# Nanobody mutations against an Amycolatopsis YciI family protein

The target was a YciI family protein from Amycolatopsis, possibly a single domain of it. Its site combined a helical surface with an adjacent strand, and the binder was a 126-residue nanobody. All structures and binding effects described here were computed, not measured.

Target sequence: MFIVLIDYTAPVEEVDYLLADHAKWLDRHFGAGEFLAAGRRAPHSGCVIVTRPMPQVKLEAVLAANPIVQRRLAQFRIIEFNATRTAPELRLVNEALVV

Starting nanobody: EVQLVESGGGLVQPGGSLRLSCAASGRTSSIGMMAWFRQAPGQEREFVAGIRFPGNITLYADSVRGRFTNSRDNSKNTLYLQMNSLRAEDTAVYYCAAFPYRLNSRTGVIDVNVYWGQGTLVTVSS

Backbone model:
Amino acid sequence: MFIVLIDYTAPVEEVDYLLADHAKWLDRHFGAGEFLAAGRRAPHSGCVIVTRPMPQVKLEAVLAANPIVQRRLAQFRIIEFNATRTAPELRLVNEALVV
Amino acid sequence: EVQLVESGGGLVQPGGSLRLSCAASGRTSSIGMMAWFRQAPGQEREFVAGIRFPGNITLYADSVRGRFTNSRDNSKNTLYLQMNSLRAEDTAVYYCAAFPYRLNSRTGVIDVNVYWGQGTLVTVSS
């Protein structure tokens, strides 16, 4: 699994013009079963995404296509981890339980 | 600071072949992955092919699998895309992307800043 931080590198006013396209990008990757959760960072510094397990190469290709990242108004940071402890509603991504 | 220059685009007939090149320069030692994307008029930019440098792990979009081959030279600074059996739907501007990594060994966090080339036009038309 990954934690993704999309960090805005431009004033929030410039990023706001792309938020509709950013939302469409999120919807595609939630619909594809790649993302589990996403939200805005406080105080307005970017986006946090939690992903299902996937190859890092695929994740990077997905993130590079993000409209804010493509326009160089953001960069991203990634953290890979194995989810060996989960709440019951997240059992399907618990790597200690999944065969 | 990575600079990317694509070349090898042009006009080709359906069923034909082209080989694209992407030369990387500047601070290239931290590049962990390079990839090709394409964008047709009025469409979003889409992933085509990528190579992760550790292990030479390749990933292809389903639409090009079996027709396109992504490779790099021994210097690790040049990415190639061999495009065979070209179709009209392959017409697009092709972009090279580079993914330099900066690992924070204290936290395990990887910072990635994506660099893009200028693009090279591929036109598949009879």
């Amino acid at each position: 699994m990954f934690i993704v931080l999309i960090d805005y590198t431009a004033p929030v006013e410039e990023v706001d013009y792309l938020l509709a396209d950013h939302a469409k990008w999120l919807d595609r990757h939630f619909g594809a079963g790649e993302f589990l959760a996403a939200g805005r960072r406080a105080p307005h510094s970017g986006c946090v995404i939690v992903t299902r397990p996937m190859p890092q190469v695929k994740l990077e290709a997905v993130l590079a296509a993000n409209p804010i990242v493509q326009r160089r108004l953001a960069q991203f940071r990634i953290i890979e981890f194995n989810a060996t402890r989960t709440a019951p509603e997240l059992r399907l991504v618990n790597e200690a339980l999944v065969v | 600071e990575v600079q990317l220059v694509e070349s090898g685009g042009g006009l080709v007939q359906p069923g034909g072949s082209l080989r694209l090149s992407c030369a990387a320069s500047g601070r290239t030692s931290s590049i962990g992955m390079m990839a090709w994307f394409r964008q047709a008029p009025g469409q979003e930019r889409e992933f085509v092919a990528g190579i992760r440098f550790p292990g030479n792990i390749t990933l292809y979009a389903d639409s090009v699998r079996g027709r396109f081959t992504n490779s790099r030279d021994n210097s690790k600074n040049t990415l190639y895309l061999q495009m065979n059996s070209l179709r009209a739907e392959d017409t697009a501007v092709y972009y090279c992307a580079a993914f330099p990594y900066r690992l924070n060994s204290r936290t395990g966090v990887i910072d990635v800043n994506v660099y893009w080339g200028q693009g090279t036009l591929v036109t598949v038309s009879s």

Residues were numbered sequentially along each chain, without an antibody scheme. In the starting model, the nanobody's framework and CDRs covered the target's helical Val57, Glu60, Ala61 and Ala64, while CDR3 ran along its Phe76–Ile79 strand. Mutated residues belong to the nanobody throughout, and each step was compared with the parent, the best design at that point.

## Step 1: Tyr101Glu

With Tyr101Glu, predicted binding weakened sharply. The CDR3 tyrosine had packed against and hydrogen-bonded to target Glu60. Glutamate removed the ring and added a like charge, but the variant could not be placed reliably, leaving the cause uncertain.

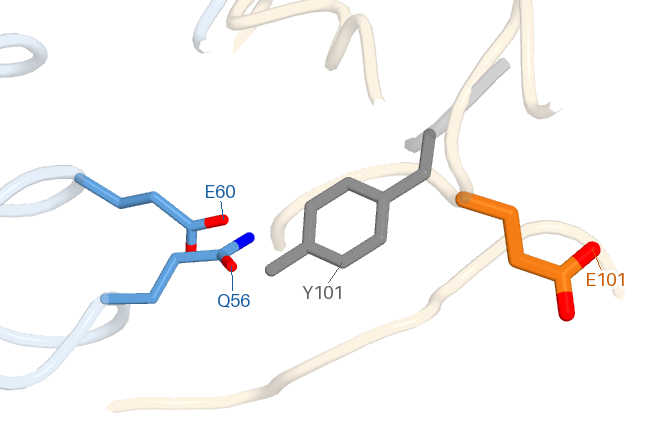
Tyr101Glu with target Gln56 and Glu60, showing the old side chain in gray, the new one in orange and target residues in blue. Throughout, dashed lines are the polar contacts of just the one model drawn; some don't hold up in repeat predictions, and the text doesn't count them.

## Step 2: Met33Arg/Tyr101Glu

Following Met33Arg/Tyr101Glu, the nanobody was predicted to bind more weakly. Met33 in CDR1 had rested on target Val57 and Glu60, which Tyr101 also contacted. The loss was smaller than with Tyr101Glu alone, possibly because arginine offset the added negative charge, but no dependable pose supported this.

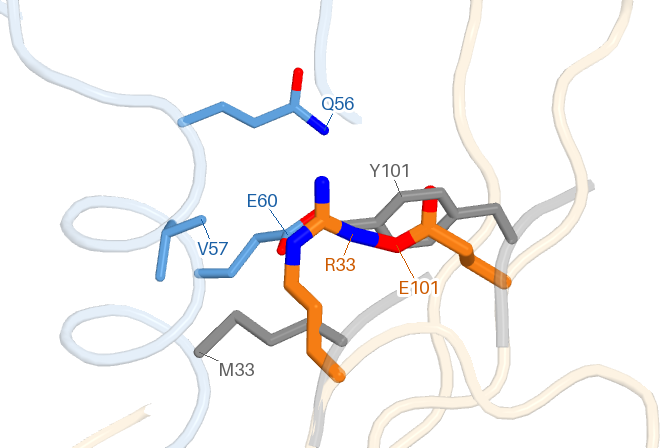
Met33Arg/Tyr101Glu with target Gln56, Val57 and Glu60.

## Step 3: Arg52Phe/Gly108Tyr

The Arg52Phe/Gly108Tyr variant greatly reduced predicted binding. Arg52 in CDR2 had packed on target Val57, and Gly108 in CDR3 had grazed target Ile78. Losing the charge or crowding the strand with a ring could have been responsible; the new contacts were unresolved.

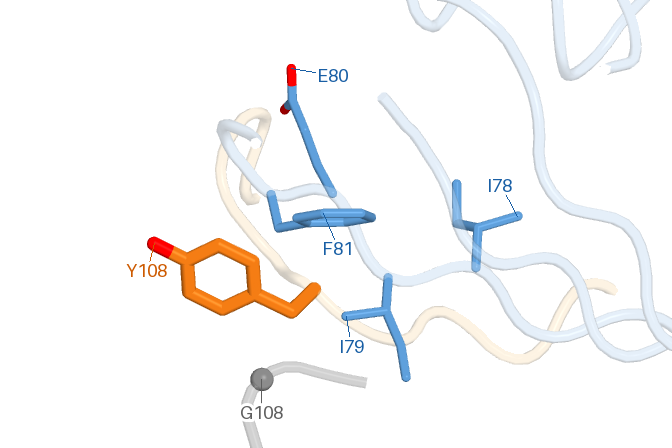
Gly108Tyr, overlaid on the parent's pose, with target Ile78, Ile79, Glu80 and Phe81.

## Step 4: Tyr101Thr/Val114Asp

With Tyr101Thr/Val114Asp, modelled binding fell steeply. Besides removing the ring beside target Glu60, the pair put a charge where CDR3 Val114 had met target Ala64 and Phe76. Burying a carboxylate is generally costly, although neither mutation was isolated and the pose was uncertain.

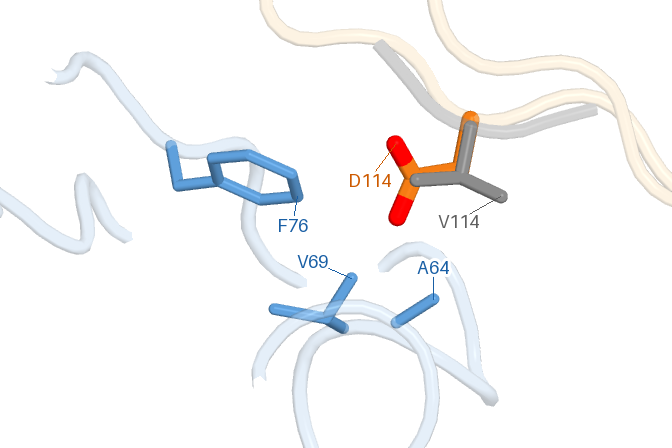
Val114Asp, overlaid on the parent's pose, with target Ala64, Val69 and Phe76.

## Step 5: Leu59Tyr/Phe99Ile

Following Leu59Tyr/Phe99Ile, binding was predicted to be weaker. Leu59 in CDR2 had lain against target Val57 and Lys58, and Phe99 in CDR3 against target Glu60, Ala64 and Phe76. No convincing pose emerged, perhaps because the new side chains fitted these surfaces poorly.

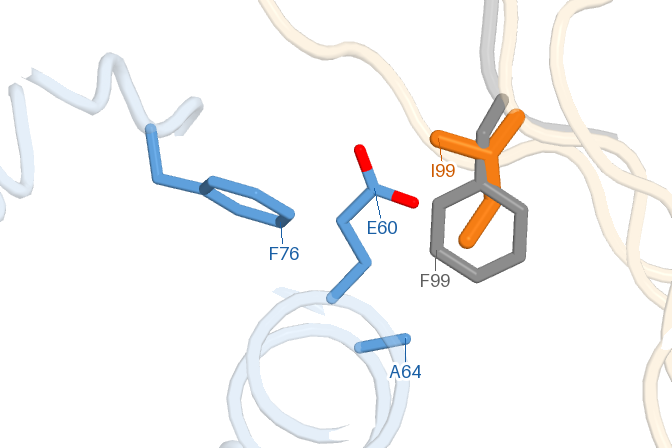
Phe99Ile with target Glu60, Ala64 and Phe76.

## Step 6: Arg52Asp/Ile110Val

The Arg52Asp/Ile110Val variant lowered predicted binding. It reversed the charge beside target Val57 and shortened a CDR3 residue whose backbone had hydrogen-bonded to that of target Ile78. Valine can make the same bond, so the charge reversal was a plausible cause, though no reliable pose was obtained.

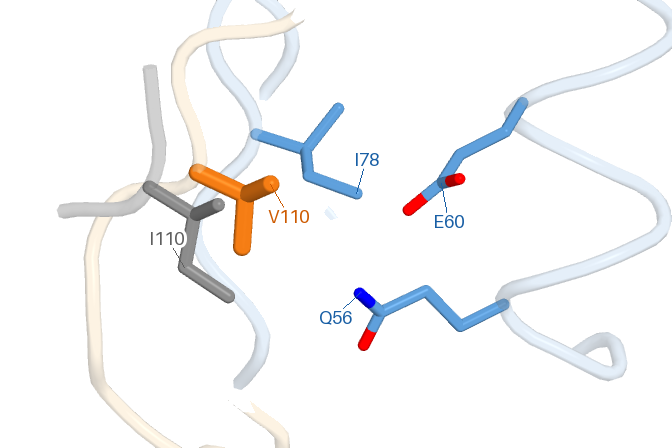
Ile110Val with target Gln56, Glu60 and Ile78.

## Step 7: Val109Arg/Asn113Leu

With Val109Arg/Asn113Leu, predicted binding dropped markedly. In CDR3, Val109 had packed on target Arg77 and Ile79, while Asn113 had only brushed target Gln75. Repulsion between the arginines may have contributed, but the variant's placement was too uncertain to tell.

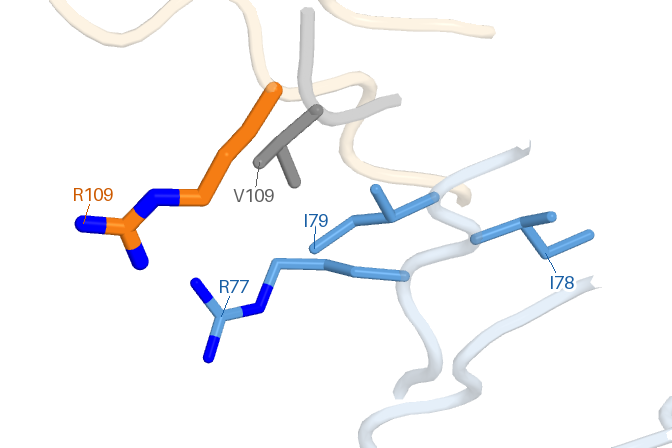
Val109Arg with target Arg77, Ile78 and Ile79.

## Step 8: Pro100Val

Following Pro100Val, the nanobody was predicted to bind more strongly, and this variant became the parent. Neither residue at this CDR3 position made lasting contact with the target. Elsewhere, binder Arg52 gained a salt bridge to target Glu60, and binder Asp111 packed on target Gln75 but approached the like-charged target Asp7. The backbone bond from binder Ile110 to target Ile78 was lost. Removing proline's backbone constraint may have let the loop settle differently.

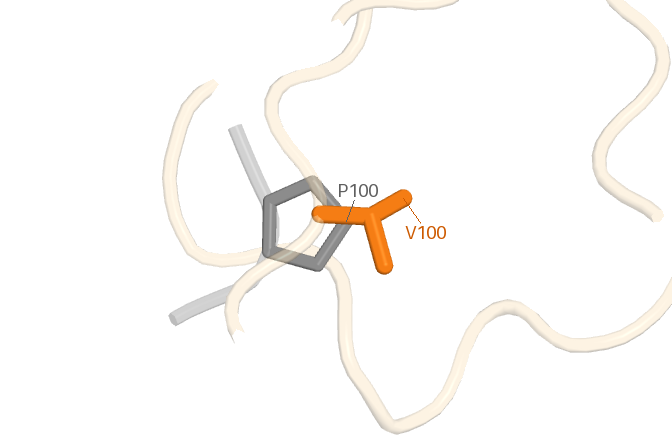
Pro100Val, with no target residue near enough to be drawn.

## Step 9: Pro54Ala/Ser105Tyr

The Pro54Ala/Ser105Tyr variant improved predicted binding and was carried forward. Neither position 54 in CDR2 nor position 105 in CDR3 steadily touched the target, before or after. Contacts did not explain the gain, which could not be assigned to either mutation.

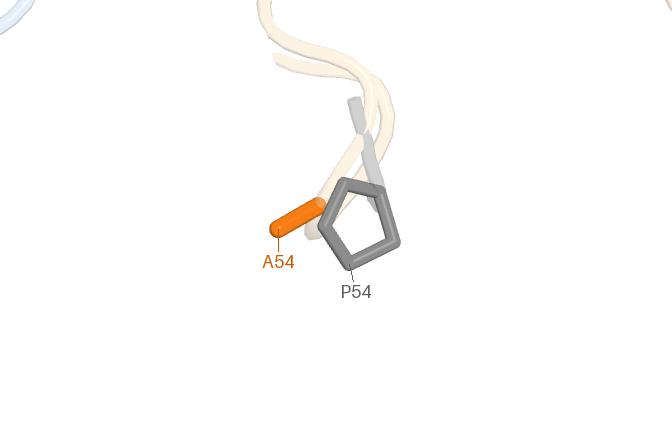
Pro54Ala, with no target residue near enough to be drawn.

## Step 10: Phe99Arg/Tyr101Arg

With Phe99Arg/Tyr101Arg, computed binding weakened greatly. Both rings had packed on target Glu60, and Phe99 also on target Ala64 and Phe76. Arginines might have complemented the glutamate, but no trustworthy pose resulted, possibly because a charge suited the nonpolar patch poorly.

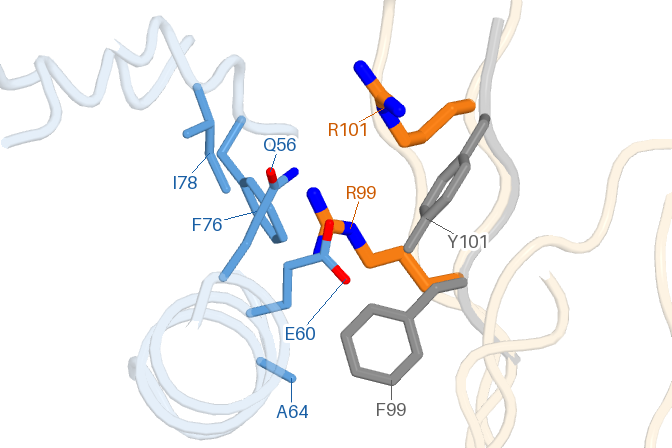
Phe99Arg/Tyr101Arg, overlaid on the parent's pose, with target Gln56, Glu60, Ala64, Phe76 and Ile78.

## Step 11: Arg52Val

Following Arg52Val, predicted binding was much weaker. Valine still packed on target Val57, but binder Met33, Leu59 and Phe99 lost their packing on target Glu60, Lys58 and Phe76, respectively. Arginine's length and charge may therefore have helped seat the surrounding interface.

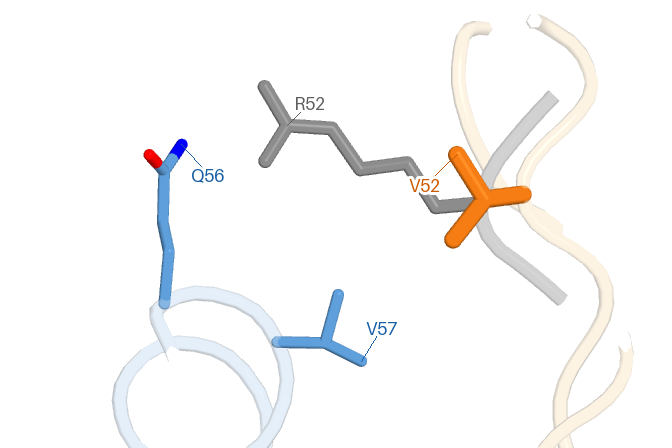
Arg52Val with target Gln56 and Val57.

## Step 12: Tyr101Arg/Val114Thr

The Tyr101Arg/Val114Thr variant substantially reduced predicted binding and could not be positioned with confidence. Tyr101 had contacted target Glu60, and Val114 had nestled among target Ala64, Val69 and Phe76. Threonine's hydroxyl may have been unwelcome there, but the arginine could equally have caused the loss.

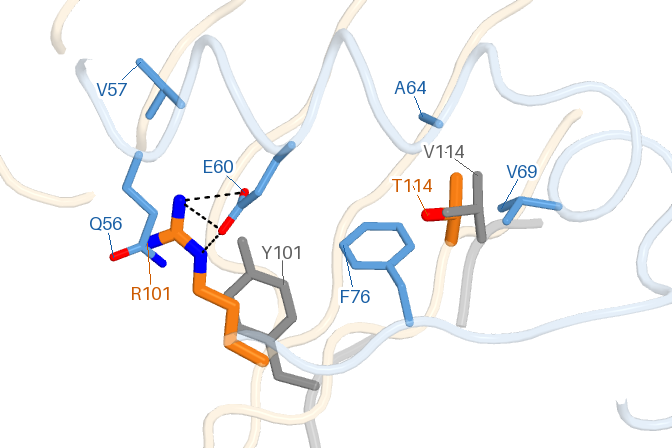
Tyr101Arg/Val114Thr with target Gln56, Val57, Glu60, Ala64, Val69 and Phe76.

## Step 13: Tyr115Glu

With Tyr115Glu, predicted binding held about steady, and the parent was retained. This CDR3 position exchanged packing on target Arg72 for a salt bridge to it, while binder Arg52 gained a hydrogen bond to target Gln56. The new polar contacts apparently only made up for the lost ring.

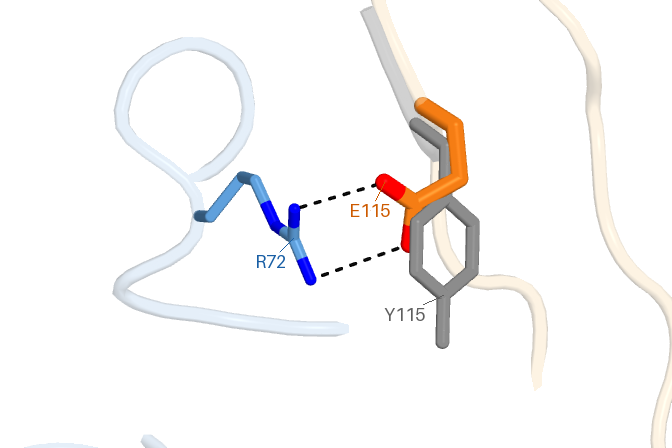
Tyr115Glu with target Arg72.

## Step 14: Arg52Ser

Following Arg52Ser, the nanobody was expected to bind more weakly. Serine scarcely reached target Val57, where arginine had packed. Binder Ile110 regained its backbone bond to target Ile78, but framework Trp116 lost a hydrogen bond to the backbone of target Gln70. The result again suggested a preference for arginine, although contacts did not clearly explain why serine cost less than valine.

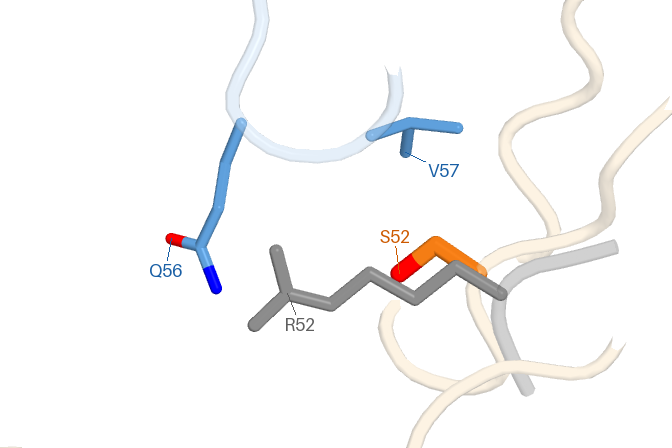
Arg52Ser with target Gln56 and Val57.

## Step 15: Phe99Ser

The Phe99Ser variant cut predicted binding sharply. The ring had spanned target Glu60, Ala64 and Phe76, whereas serine merely grazed Glu60. A new hydrogen bond from binder Arg52 to target Gln56 did not compensate, suggesting that nonpolar bulk mattered at position 99.

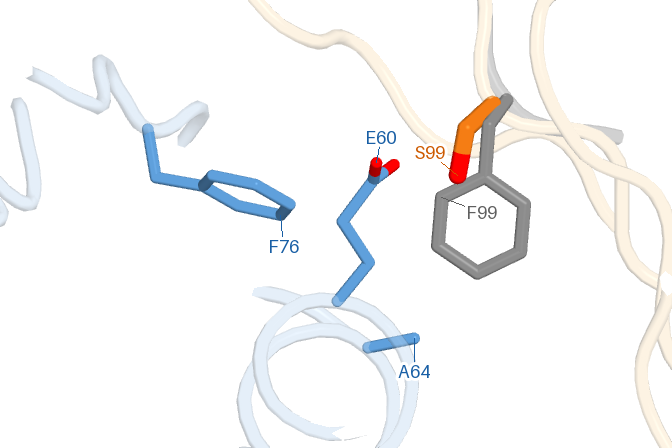
Phe99Ser with target Glu60, Ala64 and Phe76.

## Step 16: Tyr101Asp

With Tyr101Asp, predicted binding was essentially unchanged, and the parent was kept. Aspartate gave up tyrosine's contacts with target Glu60, sat near that like charge and hydrogen-bonded to target Gln56. Binder Ile110 gained packing and a backbone bond with target Ile78, while binder Met33 and Phe99 lost some packing. These changes may have roughly cancelled.

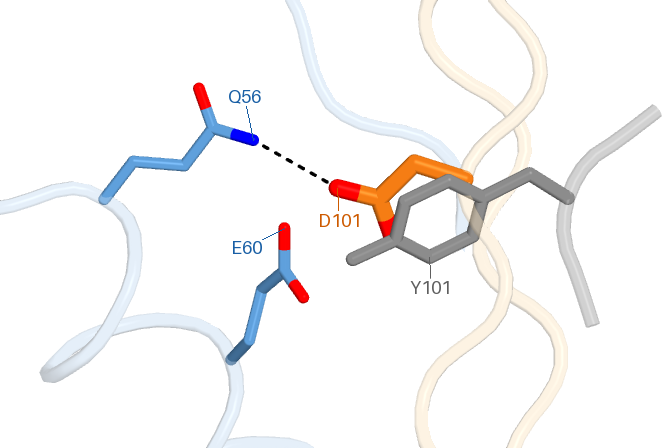
Tyr101Asp with target Gln56 and Glu60.

## Step 17: Tyr101Glu

Following Tyr101Glu, the nanobody was predicted to bind more strongly, and the mutation was kept. Glutamate lost tyrosine's contacts with target Glu60 and lay close to its charge, so the benefit probably arose elsewhere. Binder Ile110 gained packing and a backbone bond with target Ile78, and binder Asp111 no longer sat near target Asp7. Binder Trp116 exchanged its hydrogen bond to target Gln70 for one with target Arg72, while binder Phe99 lost contact with target Phe76.

The same mutation had been strongly unfavorable in the step 1 prediction. Its effect thus appeared to depend on the intervening Pro54Ala, Pro100Val and Ser105Tyr mutations.

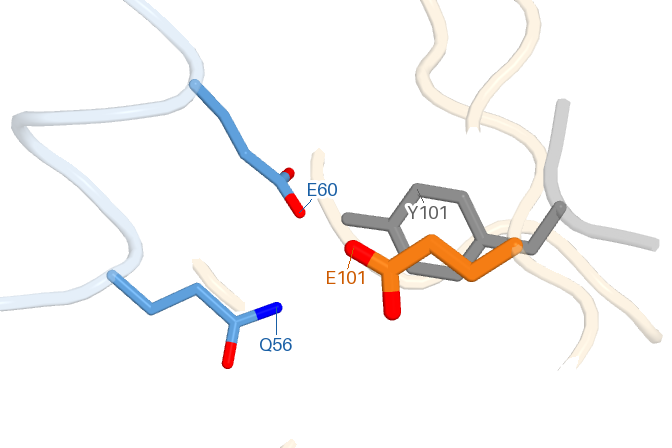
Tyr101Glu with target Gln56 and Glu60.

## The resulting design

The best design carried Pro54Ala/Pro100Val/Tyr101Glu/Ser105Tyr. It was predicted to bind far better than the starting nanobody, with moderate confidence in the modelled interface.

Final nanobody: EVQLVESGGGLVQPGGSLRLSCAASGRTSSIGMMAWFRQAPGQEREFVAGIRFAGNITLYADSVRGRFTNSRDNSKNTLYLQMNSLRAEDTAVYYCAAFVERLNYRTGVIDVNVYWGQGTLVTVSS

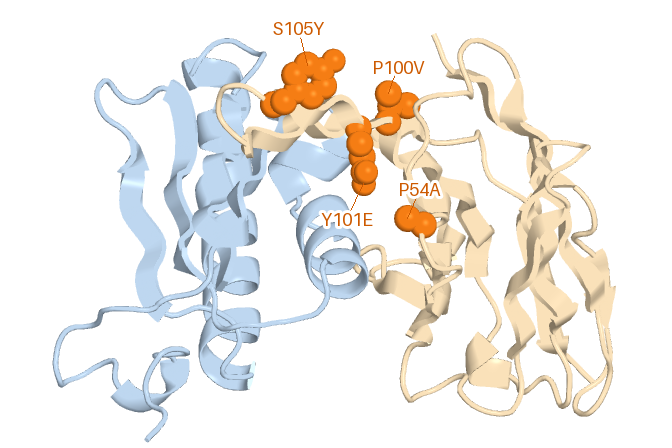
The final complex, with the target in pale blue, the binder in pale orange and side chains differing from the start as orange spheres.

## What the predictions favored

On the target's helical surface, the predictions favored nonpolar cover: binder Met33 and Leu59 on Val57, Phe37 and Phe47 on Ala61, and Phe99, Val114 and Trp116 on Ala64. Single mutations best supported a large hydrophobic residue at binder position 99 and arginine at 52, which finally packed on target Gln56 and Val57 and paired with Glu60.

Along the strand, the favored design made backbone hydrogen bonds from binder Ile110 and Val112 to target Ile78 and Phe76, with binder Val109 against target Arg77 and Ile79.

The predictions argued against small replacements at binder positions 52 and 99 and, from paired mutations only, against polar residues at 114 or arginine at 101 or 109. Gains came from loop positions away from the contact surface and from glutamate at 101, which was favored only after those loop changes.